# Mutating a minibinder against a bacterial STAS domain

The site on this bacterial STAS domain protein poses a mixed chemical problem. Its largely helical surface sets leucine, valine and methionine side chains among small polar groups and positively charged arginines and lysines. A binder has to cover nonpolar surface while making up for the water it strips from the polar groups nearby.

Target sequence: MLSPKVELRTEQGILYAEFWDCLRLDPAPVKDLLSKYKTAAAEGSRPDLIIDFSGVTFAGSAALSGFVNLQRTCRQNGGRILLCNLEPTVSEAFRLSRLDSMFSFVADPPAAFQALDA

Starting minibinder, 91 residues: MIKIKKVEKEDGKVIVEFSDGIEYEFDIKRFKGKILRFLGDGDAEKFFDKMEEAFENSGKEDEMDDFTDLLLSKDEDDVEEAVDILKELIQ

Predicted starting complex, target first:
């Protein structure tokens, strides 16, 4: 059985997601993350979410709806979503659709944790 | 309470007017591998925030994720279904 393509865990008290073996990020791992996030939030986790894009080199438009739904769900729970470690080609996918205004992009995980600890 | 007041579709463009009088216009024609593009002063975050409220006010909050998947789909039939859903939400 292959490992899950996305992991959600708590780091420093904040929900933290990484993608595994997702050089090209398909919709399914993002939808799996949405499901995992909803479960964690329903169980009382702090609603903020950091998503680490390390290892992702391409994200097709089909995956973008999952991130929109993550952002919406996170905001409904009173949290913030922060995206980090995006390669330019991946961040451009958000920009070309003009969805980039819905998200907070930071350079790396230390920057993301600092932004949420303010 | 935010509701959808008007939905118009013309020549591959969609205009959605909300009860606060603000309109969002976006292009749904295929263009270099993307379907949705907000035009003019469009703000995607504000549009989706208002859609969220409109779905909630219609008792359809559980359908918002599927709507987003349809609206941002590369398949024109899915996008057209999303437009039909917008029209069904008009109040």
């Amino acid at each position: 059985m292959l490992s899950p393509k996305v992991e959600l865990r708590t780091e420093q008290g904040i929900l933290y997601a990484e993608f595994w073996d997702c050089l090209r990020l398909d919709p399914a791992p993002v939808k799996d993350l949405l499901s995992k996030y909803k479960t964690a939030a329903a169980e009382g986790s702090r609603p903020d979410l950091i998503i680490d894009f390390s290892g992702v080199t391409f994200a097709g438009s089909a995956a973008l709806s999952g991130f929109v739904n993550l952002q919406r769900t996170c905001r409904q729970n009173g949290g913030r979503i922060l995206l980090c470690n995006l390669e330019p080609t991946v961040s451009e996918a958000f920009r070309l659709s003009r969805l980039d205004s819905m998200f907070s992009f930071v350079a790396d995980p230390p920057a993301a944790f600092q932004a949420l600890d303010a | 309470m935010i509701k959808i007041k008007k939905v118009e579709k013309e020549d591959g463009k969609v205009i959605v007017e909300f009860s606060d009088g603000i309109e969002y216009e976006f292009d749904i024609k295929r263009f270099k591998g993307k379907i949705l593009r907000f035009l003019g002063d469009g703000d995607a975050e504000k549009f989706f925030d208002k859609m969220e409220e409109a779905f909630e006010n219609s008792g359809k909050e559980d359908e918002m994720d599927d709507f987003t998947d349809l609206l941002l789909s590369k398949d024109e039939d899915d996008v057209e279904e999303a437009v039909d859903i917008l029209k069904e939400l008009i109040q």

The starting binder meets the target through its first two helices and a loop. All structures and changes in binding here come from computation, not experiment. Each design is built from, and compared with, the working design, meaning the best one so far.

## Design 1: A44S

With A44S, in the binder's first helix, computed binding goes down. Binder Ala44 rests against target Leu99 and Met102, whereas the serine variant cannot be placed reliably on the target. A hydroxyl may be costly to bury between these nonpolar side chains. The starting sequence remains the working design.

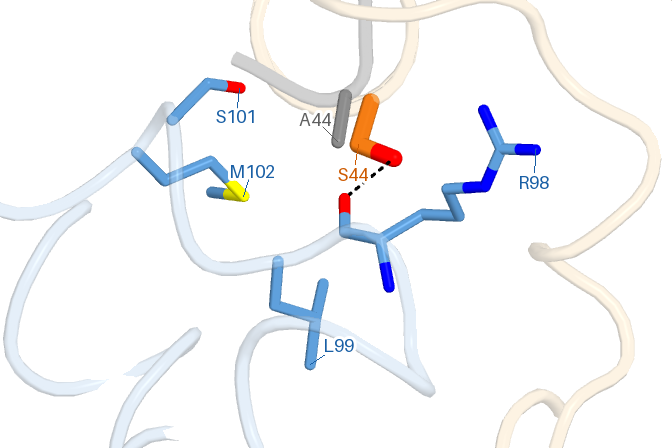
A44S is shown with the old side chain in gray, the new one in orange, and target Arg98, Leu99, Ser101 and Met102 in blue. Dashes in these pictures mark polar contacts in a single prediction; the text goes by what most predictions agree on, which may be fewer bonds.

## Design 2: A44P

The A44P variant is predicted to bind more tightly. Binder Pro44 touches target Leu99 and Met102, as alanine does. Unlike serine, proline keeps the position nonpolar, and its ring may steady the start of the helix. Elsewhere, binder Lys74 now lies near target Arg24, bringing like charges together. A44P is carried forward.

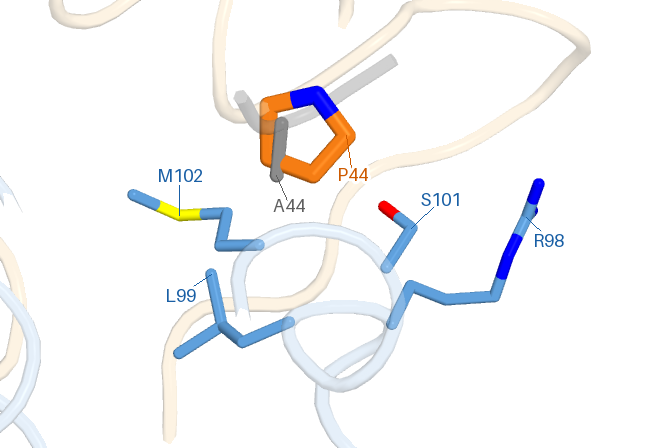
A44P is shown beside target Arg98, Leu99, Ser101 and Met102.

## Design 3: M64W

M64W, in the second helix, is far inferior by the score. Binder Met64 lies against target Arg72, but with tryptophan no dependable model of the complex emerges. The rigid indole may not fit where flexible methionine does. Methionine stays.

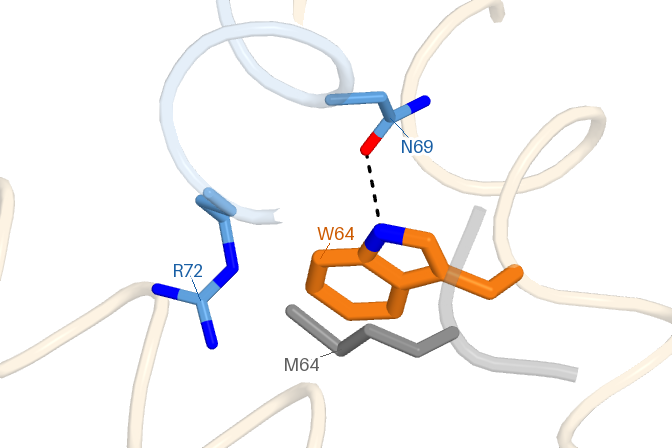
M64W is shown with target Asn69 and Arg72.

## Design 4: K74D

Reversing a loop charge with K74D sends computed binding sharply up. Binder Lys74 sits near positive target Arg24, while Asp74 only grazes target Ala62. Relief of repulsion is therefore a likelier cause than any new contact. The gain comes despite the loss of a backbone hydrogen bond from binder Phe38 to target Arg98. K74D joins the working design.

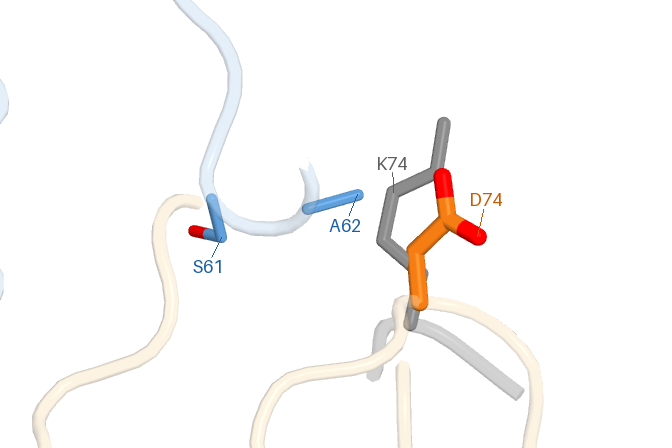
K74D is shown near target Ser61 and Ala62.

## Design 5: L39K, D41I, E52D, D65S

With L39K, D41I, E52D and D65S together, the binder is predicted to bind more weakly. In the second helix, Ser65 gives up aspartate's salt bridges to target Lys38 and Arg72, though it hydrogen-bonds to that arginine and keeps a backbone bond to target Asn69. Binder Asp52 preserves glutamate's polar contacts.

In the binder's loop, residue 39 has no lasting contact in either form, Ile41 loses a light touch on target Arg98, and Phe38 loses the working design's backbone pairing with target Ser97. The missing salt bridges are a plausible cause, but no mutation is isolated. The set is dropped.

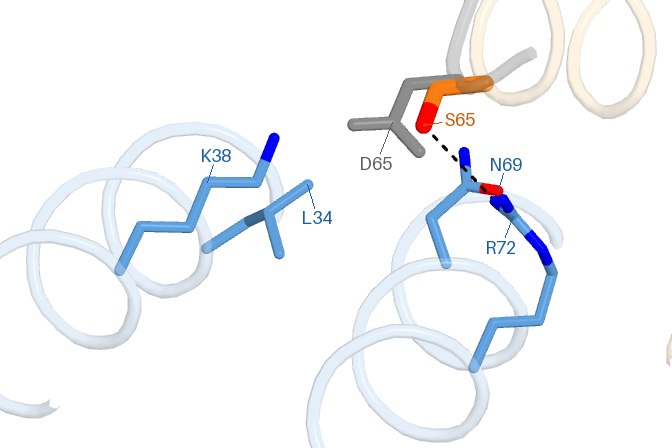
D65S is shown with target Leu34, Lys38, Asn69 and Arg72.

## Design 6: E52D

E52D alone leaves computed binding essentially unchanged. Either acid at this first-helix position forms a salt bridge with target Arg72 and a hydrogen bond to target Gln76. Binder Phe48 gains contact with target Arg72 and binder Asp74 bonds to target Ser61, while binder Phe38 loses its pairing with target Ser97. The same shifts occur in design 5, suggesting that its decline involves the other mutations. The working design keeps Glu52.

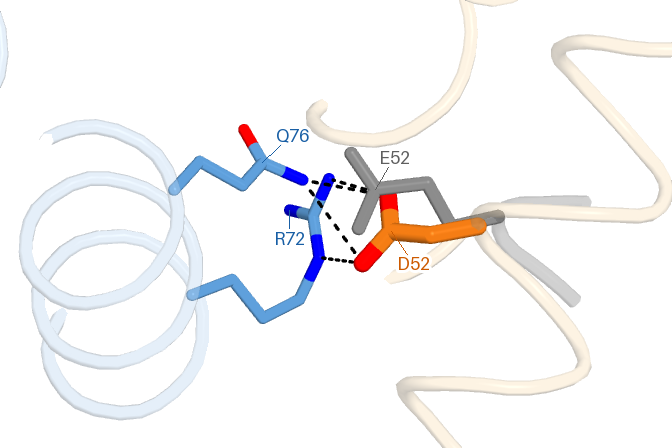
E52D is shown with target Arg72 and Gln76.

## Design 7: L36I, E52D, L72F, E80Q

The combination of L36I, E52D, L72F and E80Q is superior by the score. Binder Leu72, in the second helix, contacts target Ser65 and Val68, and the larger Phe72 also reaches target Leu64 and Leu99. In the loop, Ile36 makes a backbone hydrogen bond to target Ser97, where leucine merely brushes target Leu96. Neighboring binder Arg37 now bonds to the backbone of target Leu96 and rests on Ser97.

Binder Asp52 retains its partners, binder Phe48 again meets target Arg72, and residue 80 in the third helix stays out of steady contact. Fuller nonpolar packing and a better-seated loop could both contribute, and their effects cannot be separated. All four mutations enter the working design.

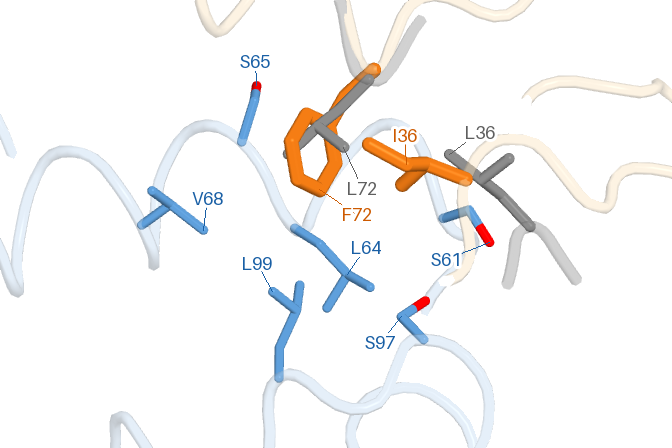
L72F and L36I are shown with target Ser61, Leu64, Ser65, Val68, Ser97 and Leu99.

## Design 8: T68V

Computed binding falls steeply with T68V. Binder Thr68, in the second helix, nestles among target Ser65, Val68 and Asn69 and hydrogen-bonds to the asparagine. The valine variant has no trustworthy bound arrangement. Because valine is nearly the same shape, with a methyl replacing the hydroxyl, the hydrogen bond probably matters. Threonine is retained.

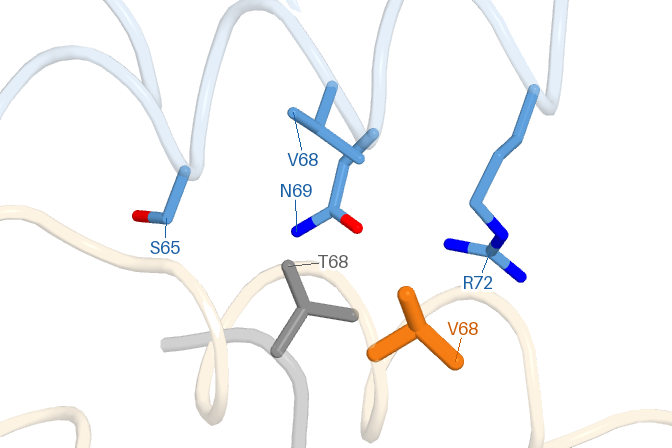
The T68V variant is laid onto the earlier design's pose, beside target Ser65, Val68, Asn69 and Arg72.

## Design 9: K34I

The loop mutation K34I gives a design predicted to bind much more weakly. Binder Lys34 only skims target Ser61, and Ile34 makes no persistent contact, so the local contacts do not explain the drop. Further along, binder Arg37 loses its hold on target Leu96 and Ser97, and binder Phe38 loses its backbone pairing with that serine. This suggests an indirect effect on loop shape. Lysine stays.

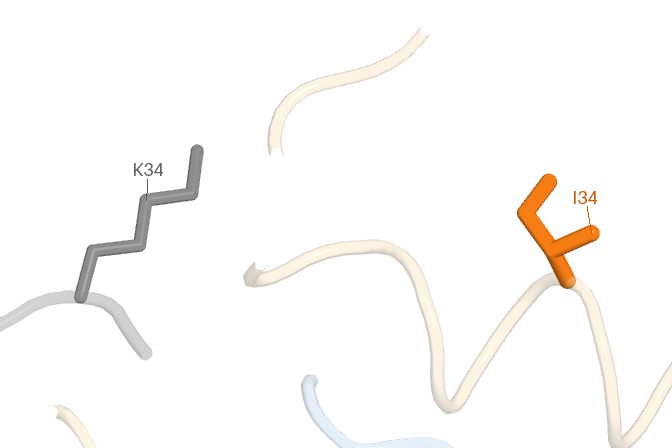
K34I is shown with the old binder laid onto the new pose and no target residue close enough to draw.

## Design 10: D43I, P44A, D52N, D69A

Together, D43I, P44A, D52N and D69A are far inferior by the score. Binder Asp69, in the second helix, forms a salt bridge with target Lys31 and hydrogen bonds to target Ser65 and Asn69, while alanine scarcely reaches the serine. Binder Asn52 hydrogen-bonds to target Arg72 and Gln76 but cannot form a salt bridge. Binder Ala44 still touches target Met102, and Ile43 loses a faint contact with target Ser101.

Removing acids from a basic site probably hurts, even though binder Asp41 gains a salt bridge to target Arg98. Losing the proline may add to the cost. None of these mutations is kept.

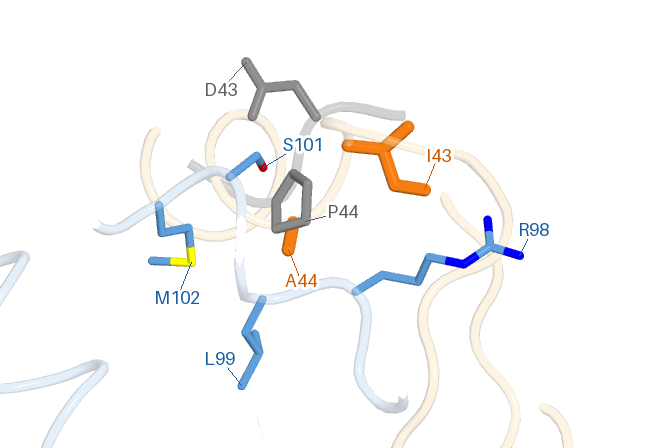
P44A and D43I are shown with target Arg98, Leu99, Ser101 and Met102.

## Design 11: M64A

With M64A, computed binding goes down by a large margin. Binder Met64 lies along target Arg72, which alanine hardly reaches. Taken with M64W, this suggests that the position needs enough length to support the arginine without the bulk of a rigid ring. The working design is unchanged.

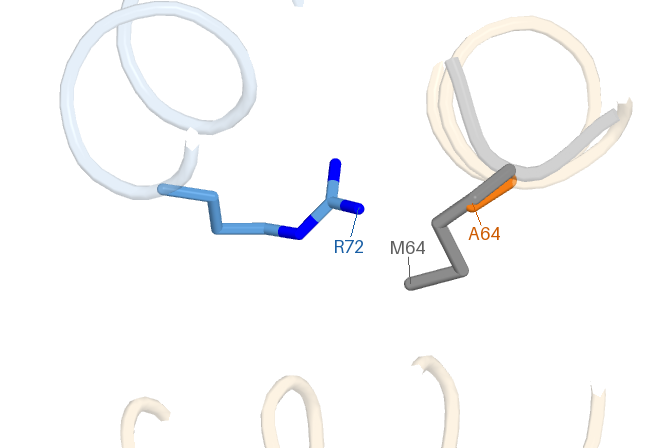
M64A is shown beside target Arg72.

## Design 12: I35F, I36L, D52E, M64F

The variant carrying I35F, I36L, D52E and M64F is predicted to bind far more weakly. In the binder's loop, Phe35 extends isoleucine's contact with target Ser61 to Gly60, Ala93 and Leu96. However, binder Leu36 loses the backbone bond to target Ser97, and binder Arg37 loses its bond to target Leu96.

Binder Glu52 and Phe64 both still meet target Arg72, but binder Asp65 loses its salt bridge to that arginine, which gains one with binder Asp49. New loop bonds to target Arg98 also appear. The added contacts apparently fail to repay the disturbed ones, though no single mutation can be blamed. The set is discarded.

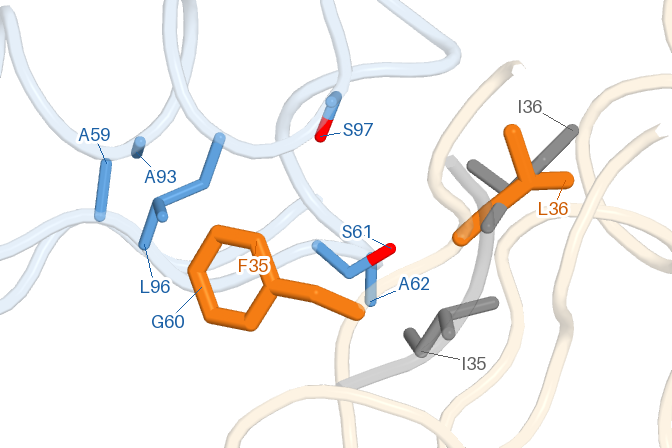
I35F and I36L are shown with target residues including Gly60, Ser61, Ala93, Leu96 and Ser97.

## Design 13: D11G, I35A, R37S, D52E

Computed binding drops greatly with D11G, I35A, R37S and D52E. Binder Ala35 still touches target Ser61, and binder Ser37 keeps the bond to target Leu96 while losing contact with Ser97. Binder Glu52 maintains aspartate's polar contacts, and loop residue 11 has no stable contact before or after. These modest differences do not account for so large a drop, although smaller side chains may loosen the loops. The working design stands.

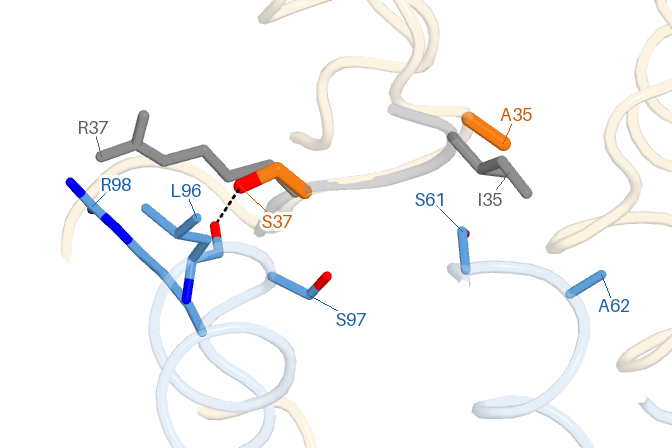
R37S and I35A are shown with target Ser61, Ala62, Leu96, Ser97 and Arg98.

## Design 14: E45F, F48Y, D65V, F72W

Combining E45F, F48Y, D65V and F72W across the two interface helices gives a design much inferior by the score. Binder Phe45 lies against target Gln71, Arg75 and Met102 but lacks glutamate's salt bridge to the arginine. Binder Val65 likewise trades salt bridges to target Lys38 and Arg72 for contact with target Leu34.

Binder Tyr48 keeps phenylalanine's partners, while Trp72 adds target Ser61 and Ser97 but leaves target Val68. Binder Arg37 and Phe38 also lose their bonds to the target backbone. Extra nonpolar bulk seems a poor substitute for these polar interactions, and nothing is carried forward.

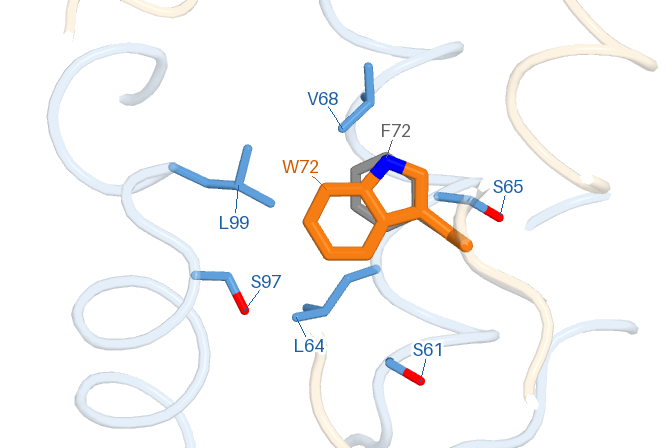
F72W is shown with target Ser61, Leu64, Ser65, Val68, Ser97 and Leu99.

## Design 15: D49Q

D49Q, in the first helix, lowers computed binding sharply. Binder Asp49 forms a salt bridge with target Arg75, and the glutamine variant yields no reliable complex to inspect. Loss of the charge is the simplest explanation, though the extra length could also matter. Aspartate stays.

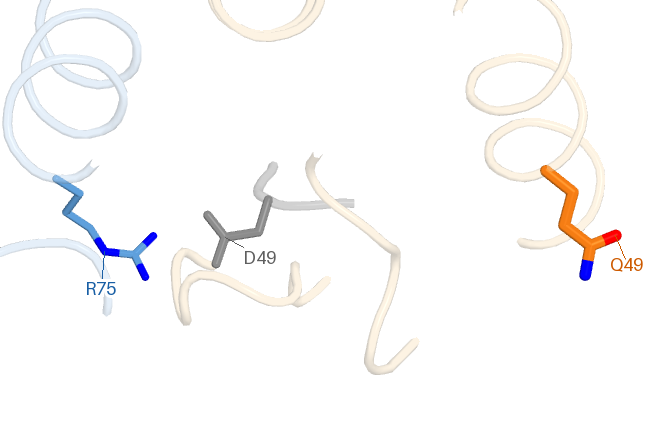
The D49Q variant is laid onto the earlier design's pose, next to target Arg75.

## Design 16: K34F, D49N, D65N, F72L

With K34F, D49N, D65N and F72L, the binder is expected to bind much more weakly. Its placement is too uncertain to assign new contacts. The mutations neutralize the acids that pair with target Arg75, Lys38 and Arg72, remove the ring that reaches target Leu64 and Leu99, and replace the loop lysine near target Ser61. Any of these could contribute, and none is adopted.

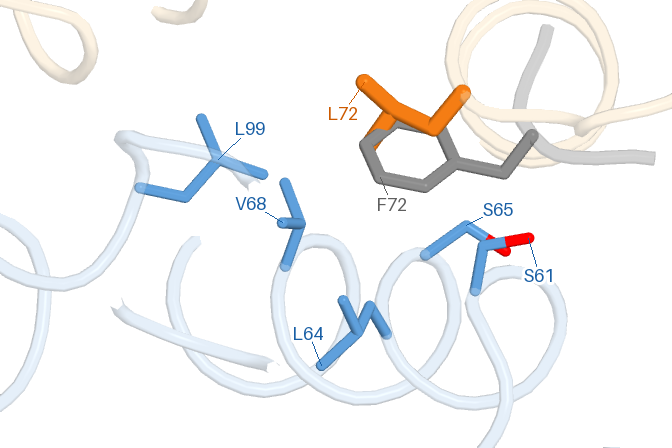
F72L is shown with target Ser61, Leu64, Ser65, Val68 and Leu99.

## The final design and what the target favors

Design 7 is the best overall, carrying L36I, A44P, E52D, L72F, K74D and E80Q. It is predicted to bind far more tightly than the start, and its interface is modelled with confidence.

Final sequence: MIKIKKVEKEDGKVIVEFSDGIEYEFDIKRFKGKIIRFLGDGDPEKFFDKMDEAFENSGKEDEMDDFTDLLFSDDEDDVQEAVDILKELIQ

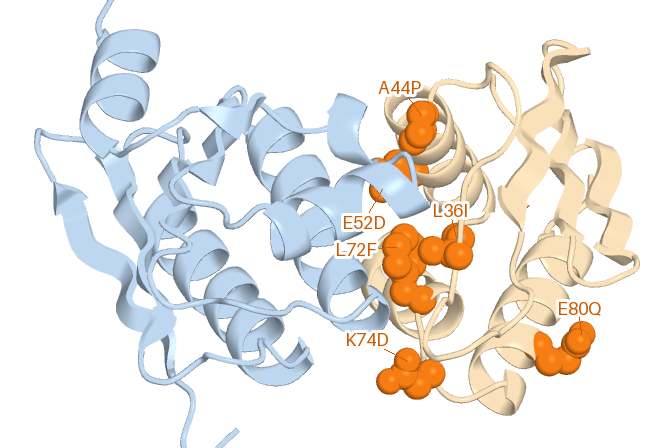
The whole final complex is shown with the target in pale blue, the binder in pale orange, and side chains that differ from the start as orange spheres.

The predictions favor a nonpolar center bordered by acids. In the center, binder Pro44, Phe48 and Phe72 together cover target Leu64, Val68, Leu99 and Met102. Flexible binder Met64 supports target Arg72, and binder Thr68 offers a hydroxyl to target Asn69.

At the border, binder Glu45 and Asp49 pair with target Arg75, either acid at position 52 with target Arg72, binder Asp65 with target Lys38 and Arg72, and binder Asp69 with target Lys31. Among these acids, only Asp49 is neutralized on its own, so the case for the others is less direct. The models also favor a binder loop whose residues 36 to 40 hydrogen-bond along target Leu96 to Arg98.

The changes to avoid, by these predictions, are serine at binder position 44, a tiny or bulky residue at 64, loss of the hydroxyl at 68, a positive charge at 74, a nonpolar replacement for Lys34, and the exchange of salt bridges or loop hydrogen bonds for extra hydrophobic contact.